Biochemist: Which surface of the bacterial ribonuclease VapC does this nanobody cover?

Structural biologist: A largely helical patch with adjoining loops, mixing hydrophobic and polar side chains. All the structures and binding outcomes here are computed, not measured.

Biochemist: The target sequence is: MTLVDAGPLVALNYARDVHHEVAVATLDTLALPLLTTWPVLAEAMHLVGRVDGWASQRRLWRLVEEGHLETAAPSPAAVERMPKLMGKYADRPMDLGDASLVALAEERDERRIFTFDADFLVYRLGGRRAFEVVPD

The starting nanobody is: QLQLVETGGGLVKPGGSLRLSCVVSGFTFSLATLAWVRQAPGKELEWVSSIFNFAGITYYEDSVKGRFTISTDNAKNTLYLQMSSLKPEDTAVYYCARYSFLLGVLSYWGQGTQVTVSS

Predicted structure:
């Protein structure tokens, strides 16, 4: 299953986003559903809300309702893991959304992520394994 | 298996209107990029219009802008082309297709529907 951060979710909404065409092309190559976390969804909803209000937020909700975007609540283990990750990557820094994705990826043994954020090239799963970032 | 079935073609006088329909199955319609293309007798395929269905972002070939409207109905898995102010130059077989931004080409298309604009 492929994880997704806020960047691609925002880019898919707007033709003028610098990553729009690459995001659409990348989406065509991915098996659905995509997997994200509630912190990432909250960030995406905030960002699209600032540009086009409810209309763009409604489109993101349709992805969830139609089963194309799975949202994961943090497990108790992920809640313990996220502050440790944020501490480890404090020099970046790592935000809560990124920490939630890394913790989820570790917990579910998932490596593939749809993102435009180069920090995912640096983050490690279980301290060792790299993400498989798309698009590459 | 992917299927696209076009309907709604016919004979119409210049200045008239038609609505083409395309029922789609076998891929995730709500996230697809969909297109209408046409082929006039003895001519190559010509792109007419596209829609990125997720965001409702539409594109039109210059000669049809303001006359044609592309749209979708996700509940019915149906792509539409509303054509108005039809001209004899619009006479063609119209195909609906899935468009790939990655390849810059159409991936699949239907059997087509004939539109004839004549006096």
């Amino acid at each position: 299953m492929t994880l997704v951060d806020a960047g691609p979710l925002v880019a898919l909404n707007y033709a003028r986003d610098v990553h729009h065409e690459v995001a659409v092309a990348t989406l065509d190559t991915l098996a659905l559903p995509l997997l994200t976390t509630w912190p990432v969804l909250a960030e995406a909803m905030h960002l699209v809300g600032r540009v086009d209000g409810w209309a763009s937020q409604r489109r993101l909700w349709r992805l969830v309702e139609e089963g194309h975007l799975e949202t994961a609540a943090p497990s108790p283990a992920a809640v313990e893991r996220m502050p440790k990750l944020m501490g480890k990557y404090a020099d970046r820094p790592m935000d809560l959304g990124d920490a939630s994705l890394v913790a989820l990826a570790e917990e579910r043994d998932e490596r593939r992520i749809f993102t435009f954020d180069a920090d995912f090239l640096v983050y490690r799963l279980g301290g060792r394994r790299a993400f498989e970032v798309v698009p590459d | 298996q992917l299927q696209l079935v076009e309907t709604g073609g016919g004979l119409v006088k210049p200045g008239g209107s038609l609505r083409l329909s395309c029922v789609v199955s076998g891929f995730t319609f709500s996230l697809a990029t969909l297109a209408w293309v046409r082929q006039a007798p003895g001519k190559e395929l010509e792109w007419v219009s596209s829609i990125f269905n997720f965001a409702g972002i539409t594109y039109y070939e210059d000669s049809v802008k303001g006359r044609f409207t592309i749209s979708t109905d996700n509940a019915k898995n149906t792509l539409y082309l509303q054509m108005s102010s039809l001209k004899p130059e619009d006479t063609a077989v119209y195909y609906c297709a899935r468009y790939s931004f990655l390849l810059g080409v159409l991936s699949y298309w239907g059997q087509g529907t004939q539109v004839t604009v004549s006096s």

Numbering is sequential along each chain, without an antibody scheme. Where do the binding loops sit?

Structural biologist: CDR1 lies against target Leu27, Leu32, Leu63, Glu66 and His68. CDR2 covers target Leu12 through Ala15, plus His20, Val24, Arg59 and Leu63, while CDR3 meets Val24 and Ala25. Each trial is compared with the baseline, the best design so far, and its mutations are kept only if it does better.

Biochemist: In CDR3, Ser100 grazes target Asp28, and Phe101 rests on target Val24 and Ala25. What happens to binding with p.Ser100Asn and p.Phe101Asn?

Structural biologist: Predicted binding improves greatly, so both enter the baseline. Asn101 keeps those contacts and adds backbone and side-chain hydrogen bonds to target Asp28, which Asn100 only brushes. Binder Leu102 also reaches target Thr29. Giving the carboxylate hydrogen-bond donors probably helps, though the two mutations are not separated.

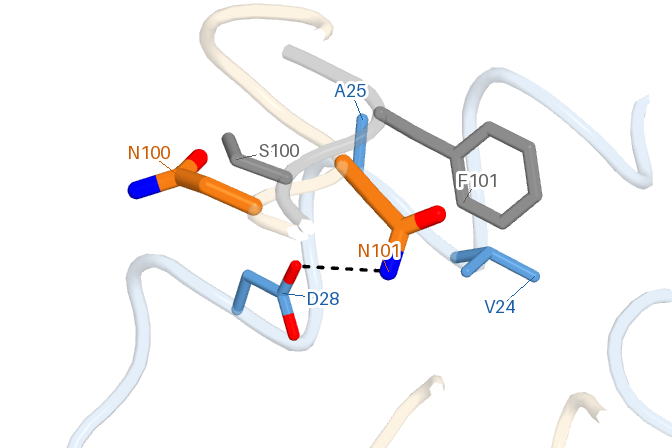
Binder p.Ser100Asn and p.Phe101Asn, with old side chains gray and new ones orange, beside target Val24, Ala25 and Asp28 in blue. Here and below, any dashes link polar atoms that lie close in one sampled model; a bond that most other predictions lack is treated as absent in the text.

Biochemist: Tyr99 in CDR3 hardly reaches target Asp28. Is the p.Tyr99Arg variant predicted to bind more strongly?

Structural biologist: Yes, it is predicted to, and it becomes the baseline. Arg99 itself stays marginal, but binder Arg98 gains a salt bridge with target Asp28, suggesting an indirect benefit through loop positioning.

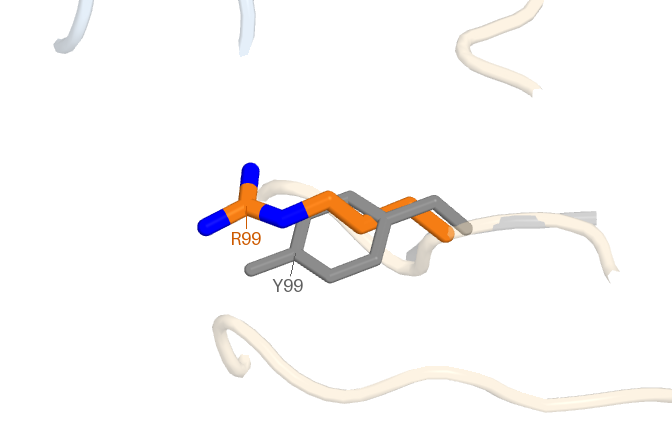
Binder p.Tyr99Arg, with no target residue near enough to draw.

Biochemist: Binder Asn100 only brushes target Asp28. Is p.Asn100Lys a help, a hindrance, or neither?

Structural biologist: A large predicted hindrance. Lys100 forms no salt bridge with Asp28. Binder Leu102 gains target Ala25 and Thr26, but binder Asn101 loses its packing against Val24 and Ala25 and its backbone hydrogen bond to Asp28. Position 100 may help hold its neighbour in place.

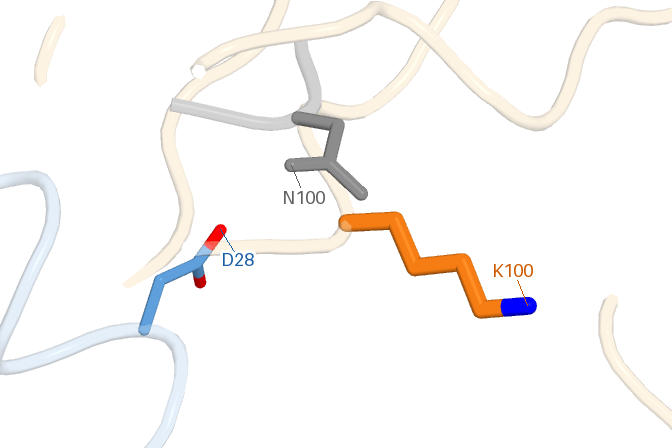
Binder p.Asn100Lys beside target Asp28.

Biochemist: Ala55 in CDR2 touches target Asn13, and Leu102 in CDR3 touches target Thr29. How does binding respond to p.Ala55Tyr with p.Leu102Glu?

Structural biologist: It is predicted to deteriorate sharply, and the binder cannot be placed reliably. Tyrosine might crowd a tight spot, or glutamate might repel target Asp28, but there are no dependable contacts to judge from.

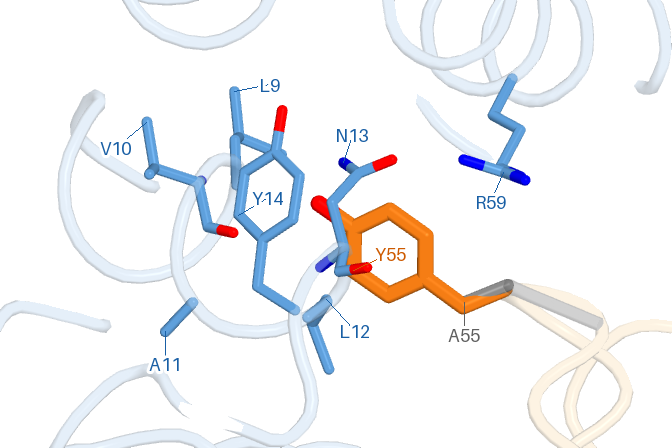
Binder p.Ala55Tyr, laid onto the baseline pose, near target Leu12, Asn13, Tyr14 and Arg59.

Biochemist: Leu31 in CDR1 now lies against target Leu32 and His68. Is p.Leu31Trp expected to strengthen binding?

Structural biologist: No, modelled binding is much weaker. Trp31 keeps both contacts and adds target Leu27, but binder Phe54 loses target Arg59 and binder Asn101 loses target Ala25. The bulky ring may unseat the other loops.

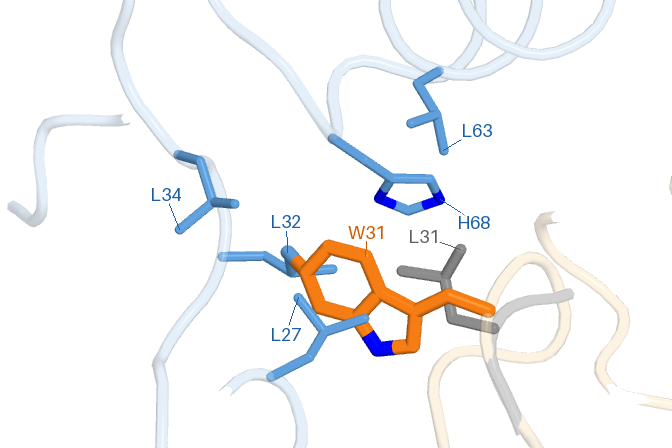
Binder p.Leu31Trp among target Leu27, Leu32, Leu63 and His68.

Biochemist: Thr28 in CDR1 skims target Leu32 and His68. Phe54 in CDR2 nestles against target Leu12, Asn13, Arg59 and Leu63, with a backbone hydrogen bond to Arg62. Your verdict on p.Thr28Arg with p.Phe54Val?

Structural biologist: A major hindrance, by prediction. Arg28 finds no lasting partner, and Val54 touches only target Leu27 and Leu63. Binder Asn53 gains hydrogen bonds to target Arg62, but contacts with target Asn13, His20 and Glu66 are lost elsewhere. Valine may underfill the ring's space, although arginine could share the blame.

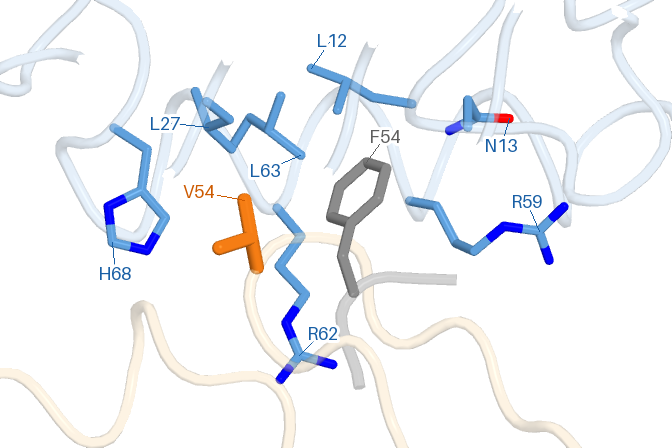
Binder p.Phe54Val near target Leu12, Leu27, Arg59 and Leu63.

Biochemist: In CDR2, Phe52 contacts target Leu12, His20 and Val24, while Ala55 meets target Asn13. What happens with p.Phe52Gln and p.Ala55Thr?

Structural biologist: Computed binding falls steeply. Gln52 hydrogen-bonds to target His20 and binder Arg99 pairs with target Glu21, but Thr55 makes only glancing contacts and binder Ile57 loses target Ala15. The new polar interactions apparently cannot replace the lost packing.

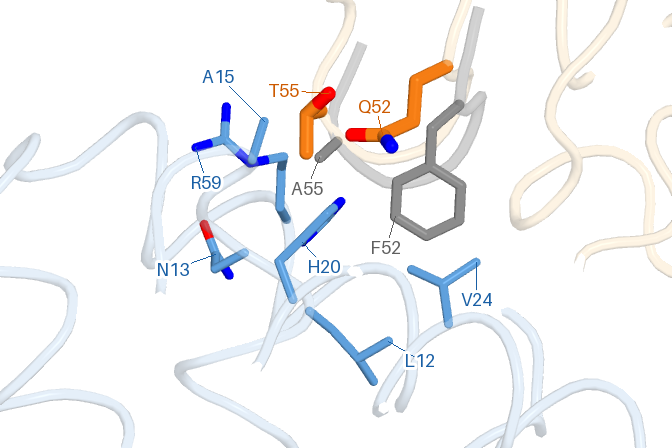
Binder p.Phe52Gln and p.Ala55Thr near target Leu12, Asn13, His20 and Val24.

Biochemist: Binder Phe52 has those same three partners, and Ile57, also in CDR2, covers target Tyr14 and Ala15. Do p.Phe52Leu and p.Ile57Pro give stronger predicted binding?

Structural biologist: No, the prediction is far weaker, with no trustworthy pose to inspect. Leucine offers less surface and proline restricts the backbone, so either might unsettle CDR2.

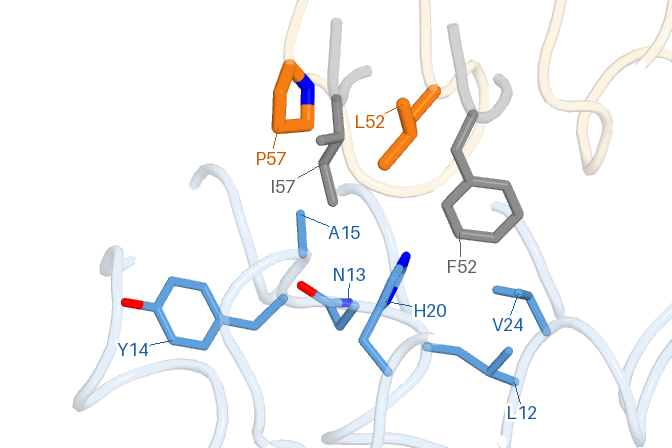
Binder p.Phe52Leu and p.Ile57Pro near target Leu12, Tyr14, Ala15, His20 and Val24.

Biochemist: With binder Phe52 on target Leu12, His20 and Val24, and binder Leu102 on target Thr29, do p.Phe52Trp and p.Leu102Ala help or hinder?

Structural biologist: They are predicted to help greatly, and both join the baseline. Trp52 presses against Val24 and hydrogen-bonds to the backbone of Leu12. Ala102 only skims the target, and binder Asn101 loses target Ala25. Tryptophan combines an aromatic face with an NH donor, a plausible advantage, though alanine may contribute too.

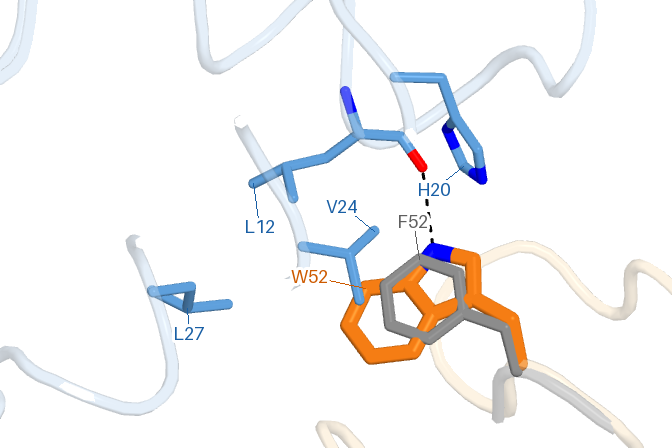
Binder p.Phe52Trp beside target Leu12, His20, Val24 and Leu27.

Biochemist: Binder Trp52 now holds target Leu12 and Val24, while Leu103 in CDR3 has no stable target partner. What happens with p.Trp52Phe and p.Leu103Arg?

Structural biologist: Predicted binding deteriorates. Phe52 contacts target Leu12, His20 and Val24 without the hydrogen bond, and Arg103 stays unengaged. That fits a useful role for tryptophan's NH, but the arginine clouds the comparison.

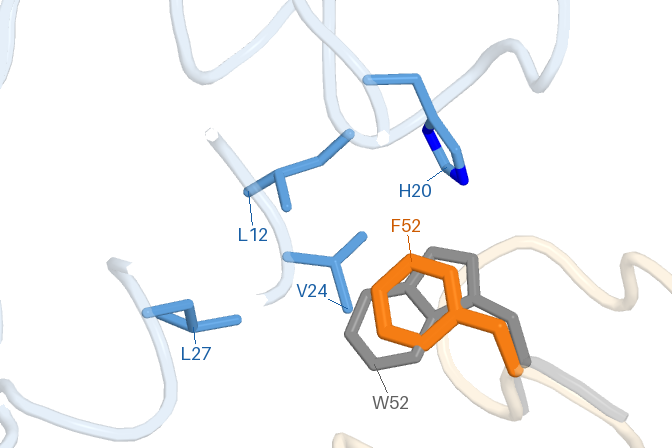
Binder p.Trp52Phe beside target Leu12, His20, Val24 and Leu27.

Biochemist: Binder Phe54 sits against target Leu12, Asn13, Arg59 and Leu63. Is p.Phe54Leu predicted to bind more tightly?

Structural biologist: No, it is expected to bind more weakly. Leu54 retains both target leucines but loses Asn13 and Arg59. Hydrophobicity alone seems insufficient without the ring's broader reach.

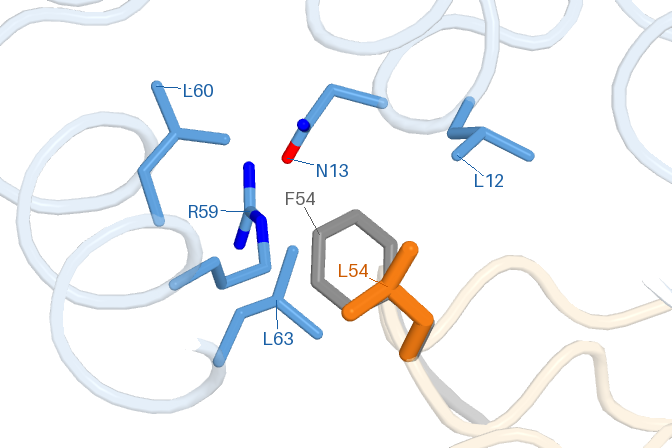
Binder p.Phe54Leu among target Leu12, Asn13, Arg59 and Leu63.

Biochemist: Binder Phe54 has those four contacts, while binder Asn101 touches target Val24 and hydrogen-bonds to Asp28. How do you judge p.Phe54Thr with p.Asn101Arg?

Structural biologist: A severe hindrance in the prediction, with no reliable placement. Threonine probably sacrifices packing, and arginine, despite complementing Asp28 in charge, may be too long to reproduce asparagine's bonds.

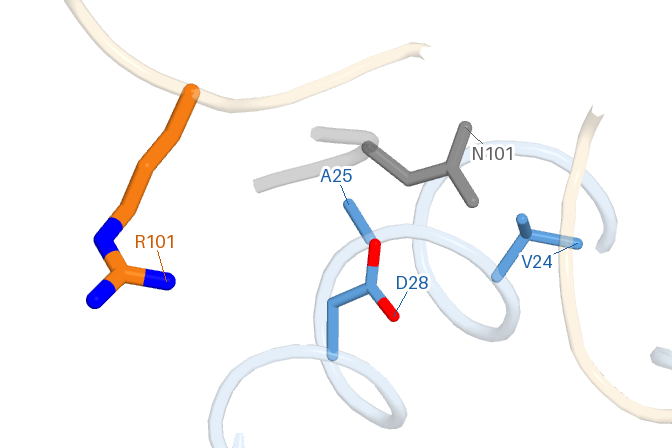
Binder p.Asn101Arg, laid onto the baseline pose, near target Val24, Ala25 and Asp28.

Biochemist: Binder Asn100 grazes target Asp28, and binder Ala102 skims target Ala25, Asp28 and Thr29. What do p.Asn100Tyr and p.Ala102Arg do to binding?

Structural biologist: It is predicted to worsen greatly. Neither new residue holds a target contact, and binder Asn101 loses target Val24 and its hydrogen bonds to Asp28. Larger neighbours may pull it out of position.

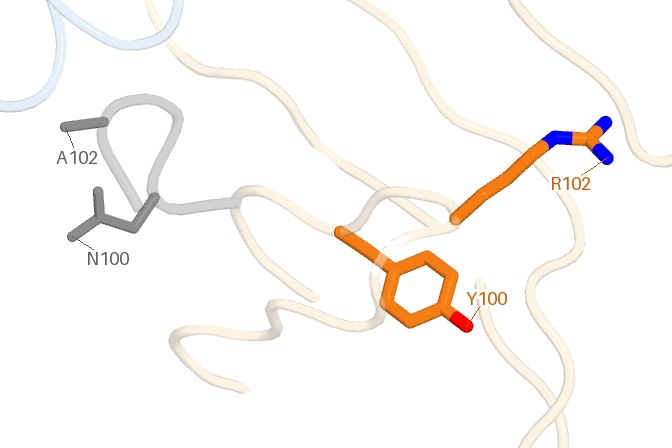
Binder p.Asn100Tyr and p.Ala102Arg, with the old binder laid onto the new pose and no target residue near enough to draw.

Biochemist: In CDR1, Ser30 hydrogen-bonds to target Glu66, and Leu31 now contacts target Leu63 and His68. Should we expect stronger binding from p.Ser30Lys with p.Leu31Met?

Structural biologist: No, computed binding is much weaker. Lys30 forms a salt bridge with Glu66 but also approaches the positively charged target Arg62. Met31 adds target Leu27, while binder Thr28 loses His68. Repulsion may offset the salt bridge, though methionine's share is unknown.

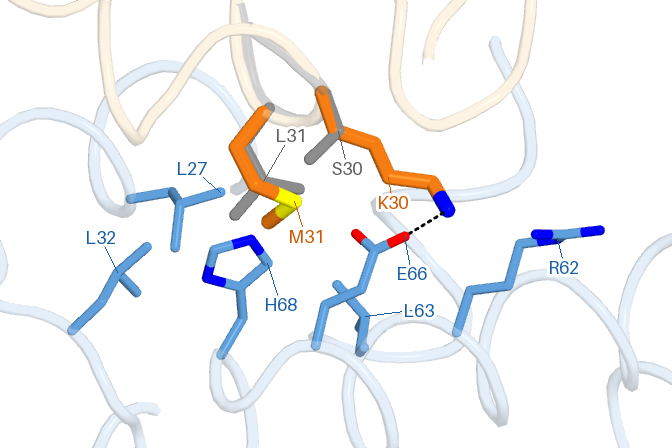
Binder p.Ser30Lys and p.Leu31Met near target Leu27, Arg62, Leu63, Glu66 and His68.

Biochemist: Binder Thr28 rests on target His68, and binder Asn101 engages target Val24 and Asp28. Are p.Thr28Tyr and p.Asn101Tyr a help, a hindrance, or neither?

Structural biologist: A large hindrance, as modelled. Tyr28 touches target Leu32 and His68. Tyr101 covers target Val24 and Ala25, like the starting phenylalanine, but gives up the Asp28 hydrogen bonds, which is the likelier cost.

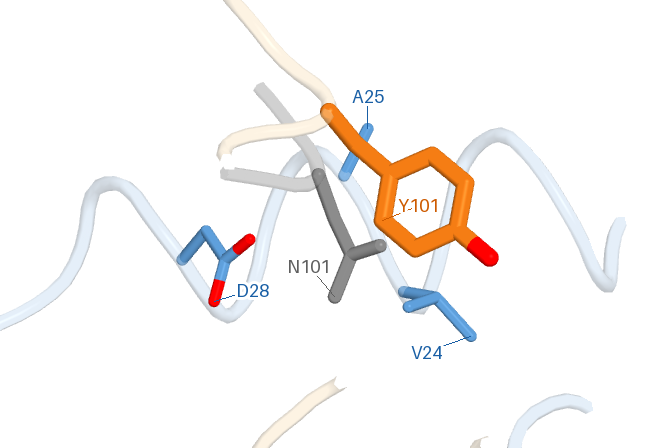
Binder p.Asn101Tyr beside target Val24, Ala25 and Asp28.

Biochemist: Binder Phe54 spans target Leu12, Asn13, Arg59 and Leu63, whereas binder Ala102 makes only light contact around target Thr29. What happens with p.Phe54Ser and p.Ala102Val?

Structural biologist: Expected binding drops sharply, and the pose is uncertain. Small, polar serine would plausibly leave the target leucines uncovered, but valine's effect cannot be separated.

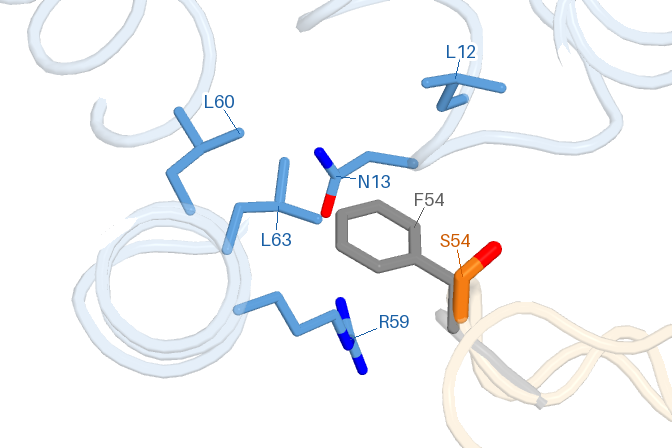
Binder p.Phe54Ser, laid onto the baseline pose, near target Leu12, Asn13, Arg59 and Leu63.

Biochemist: Binder Trp52 and Asn101 hydrogen-bond to target Leu12 and Asp28 respectively, and both touch Val24. Are p.Trp52Tyr and p.Asn101Leu predicted to tighten binding?

Structural biologist: No, they are predicted to weaken it greatly, leaving no dependable pose. Leucine's side chain cannot donate a hydrogen bond, and tyrosine places its donor differently from tryptophan, so both attachments may suffer.

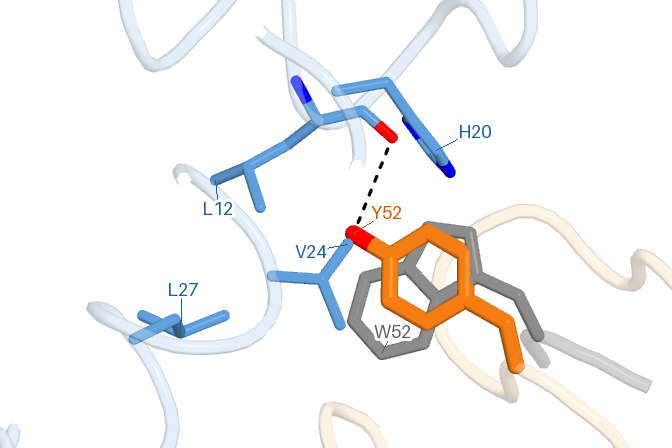
Binder p.Trp52Tyr near target Leu12, His20, Val24 and Leu27.

Biochemist: Given binder Phe54's contacts with target Leu12, Asn13, Arg59 and Leu63, what is your verdict on p.Phe54Glu?

Structural biologist: A major predicted hindrance, without a credible pose to explain it. Even with Arg59 nearby, putting a carboxylate between leucines probably costs both hydration and packing.

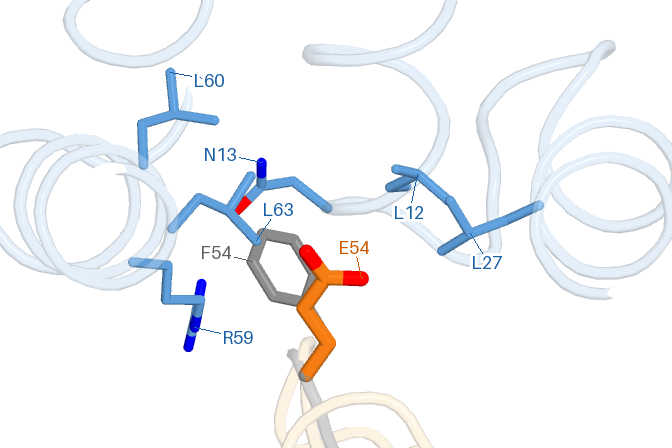
Binder p.Phe54Glu, laid onto the baseline pose, among target Leu12, Leu27, Arg59 and Leu63.

Biochemist: Which design comes out best overall?

Structural biologist: The one carrying p.Phe52Trp, p.Tyr99Arg, p.Ser100Asn, p.Phe101Asn and p.Leu102Ala. It is predicted to bind far better than the start, with a confidently modelled interface.

Its sequence is: QLQLVETGGGLVKPGGSLRLSCVVSGFTFSLATLAWVRQAPGKELEWVSSIWNFAGITYYEDSVKGRFTISTDNAKNTLYLQMSSLKPEDTAVYYCARRNNALGVLSYWGQGTQVTVSS

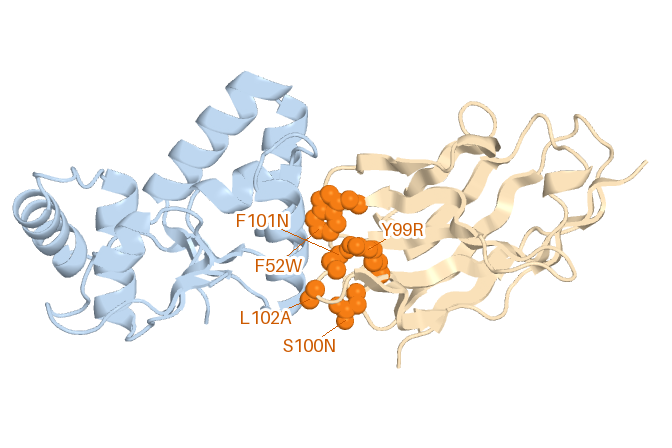
The whole final complex, with the target pale blue, the binder pale orange and side chains that differ from the start as orange spheres.

Biochemist: So what does this target want from a binder?

Structural biologist: The predictions favor two aromatic anchors in CDR2: tryptophan at 52, covering target Val24 and bonding to the Leu12 backbone, and phenylalanine at 54, spanning target Leu12, Asn13, Arg59 and Leu63. Beside them, the binder's small Ala55 and hydrophobic Ile57 cover target Asn13 through Ala15.

In CDR3 they favor polar partners for target Asp28, with hydrogen bonds from Asn101 and a salt bridge from Arg98. Binder Arg99 and Asn100 appear to support these indirectly. In CDR1 they favor modest side chains, with Thr28, Ser30 and Leu31 meeting target Leu63, Glu66 and His68.

They disfavor smaller or charged replacements at binder position 54, tryptophan at 31 and lysine at 100. Paired mutations also suggest avoiding positive charge near target Arg62, and any extra packing that costs the hydrogen bonds to target Asp28.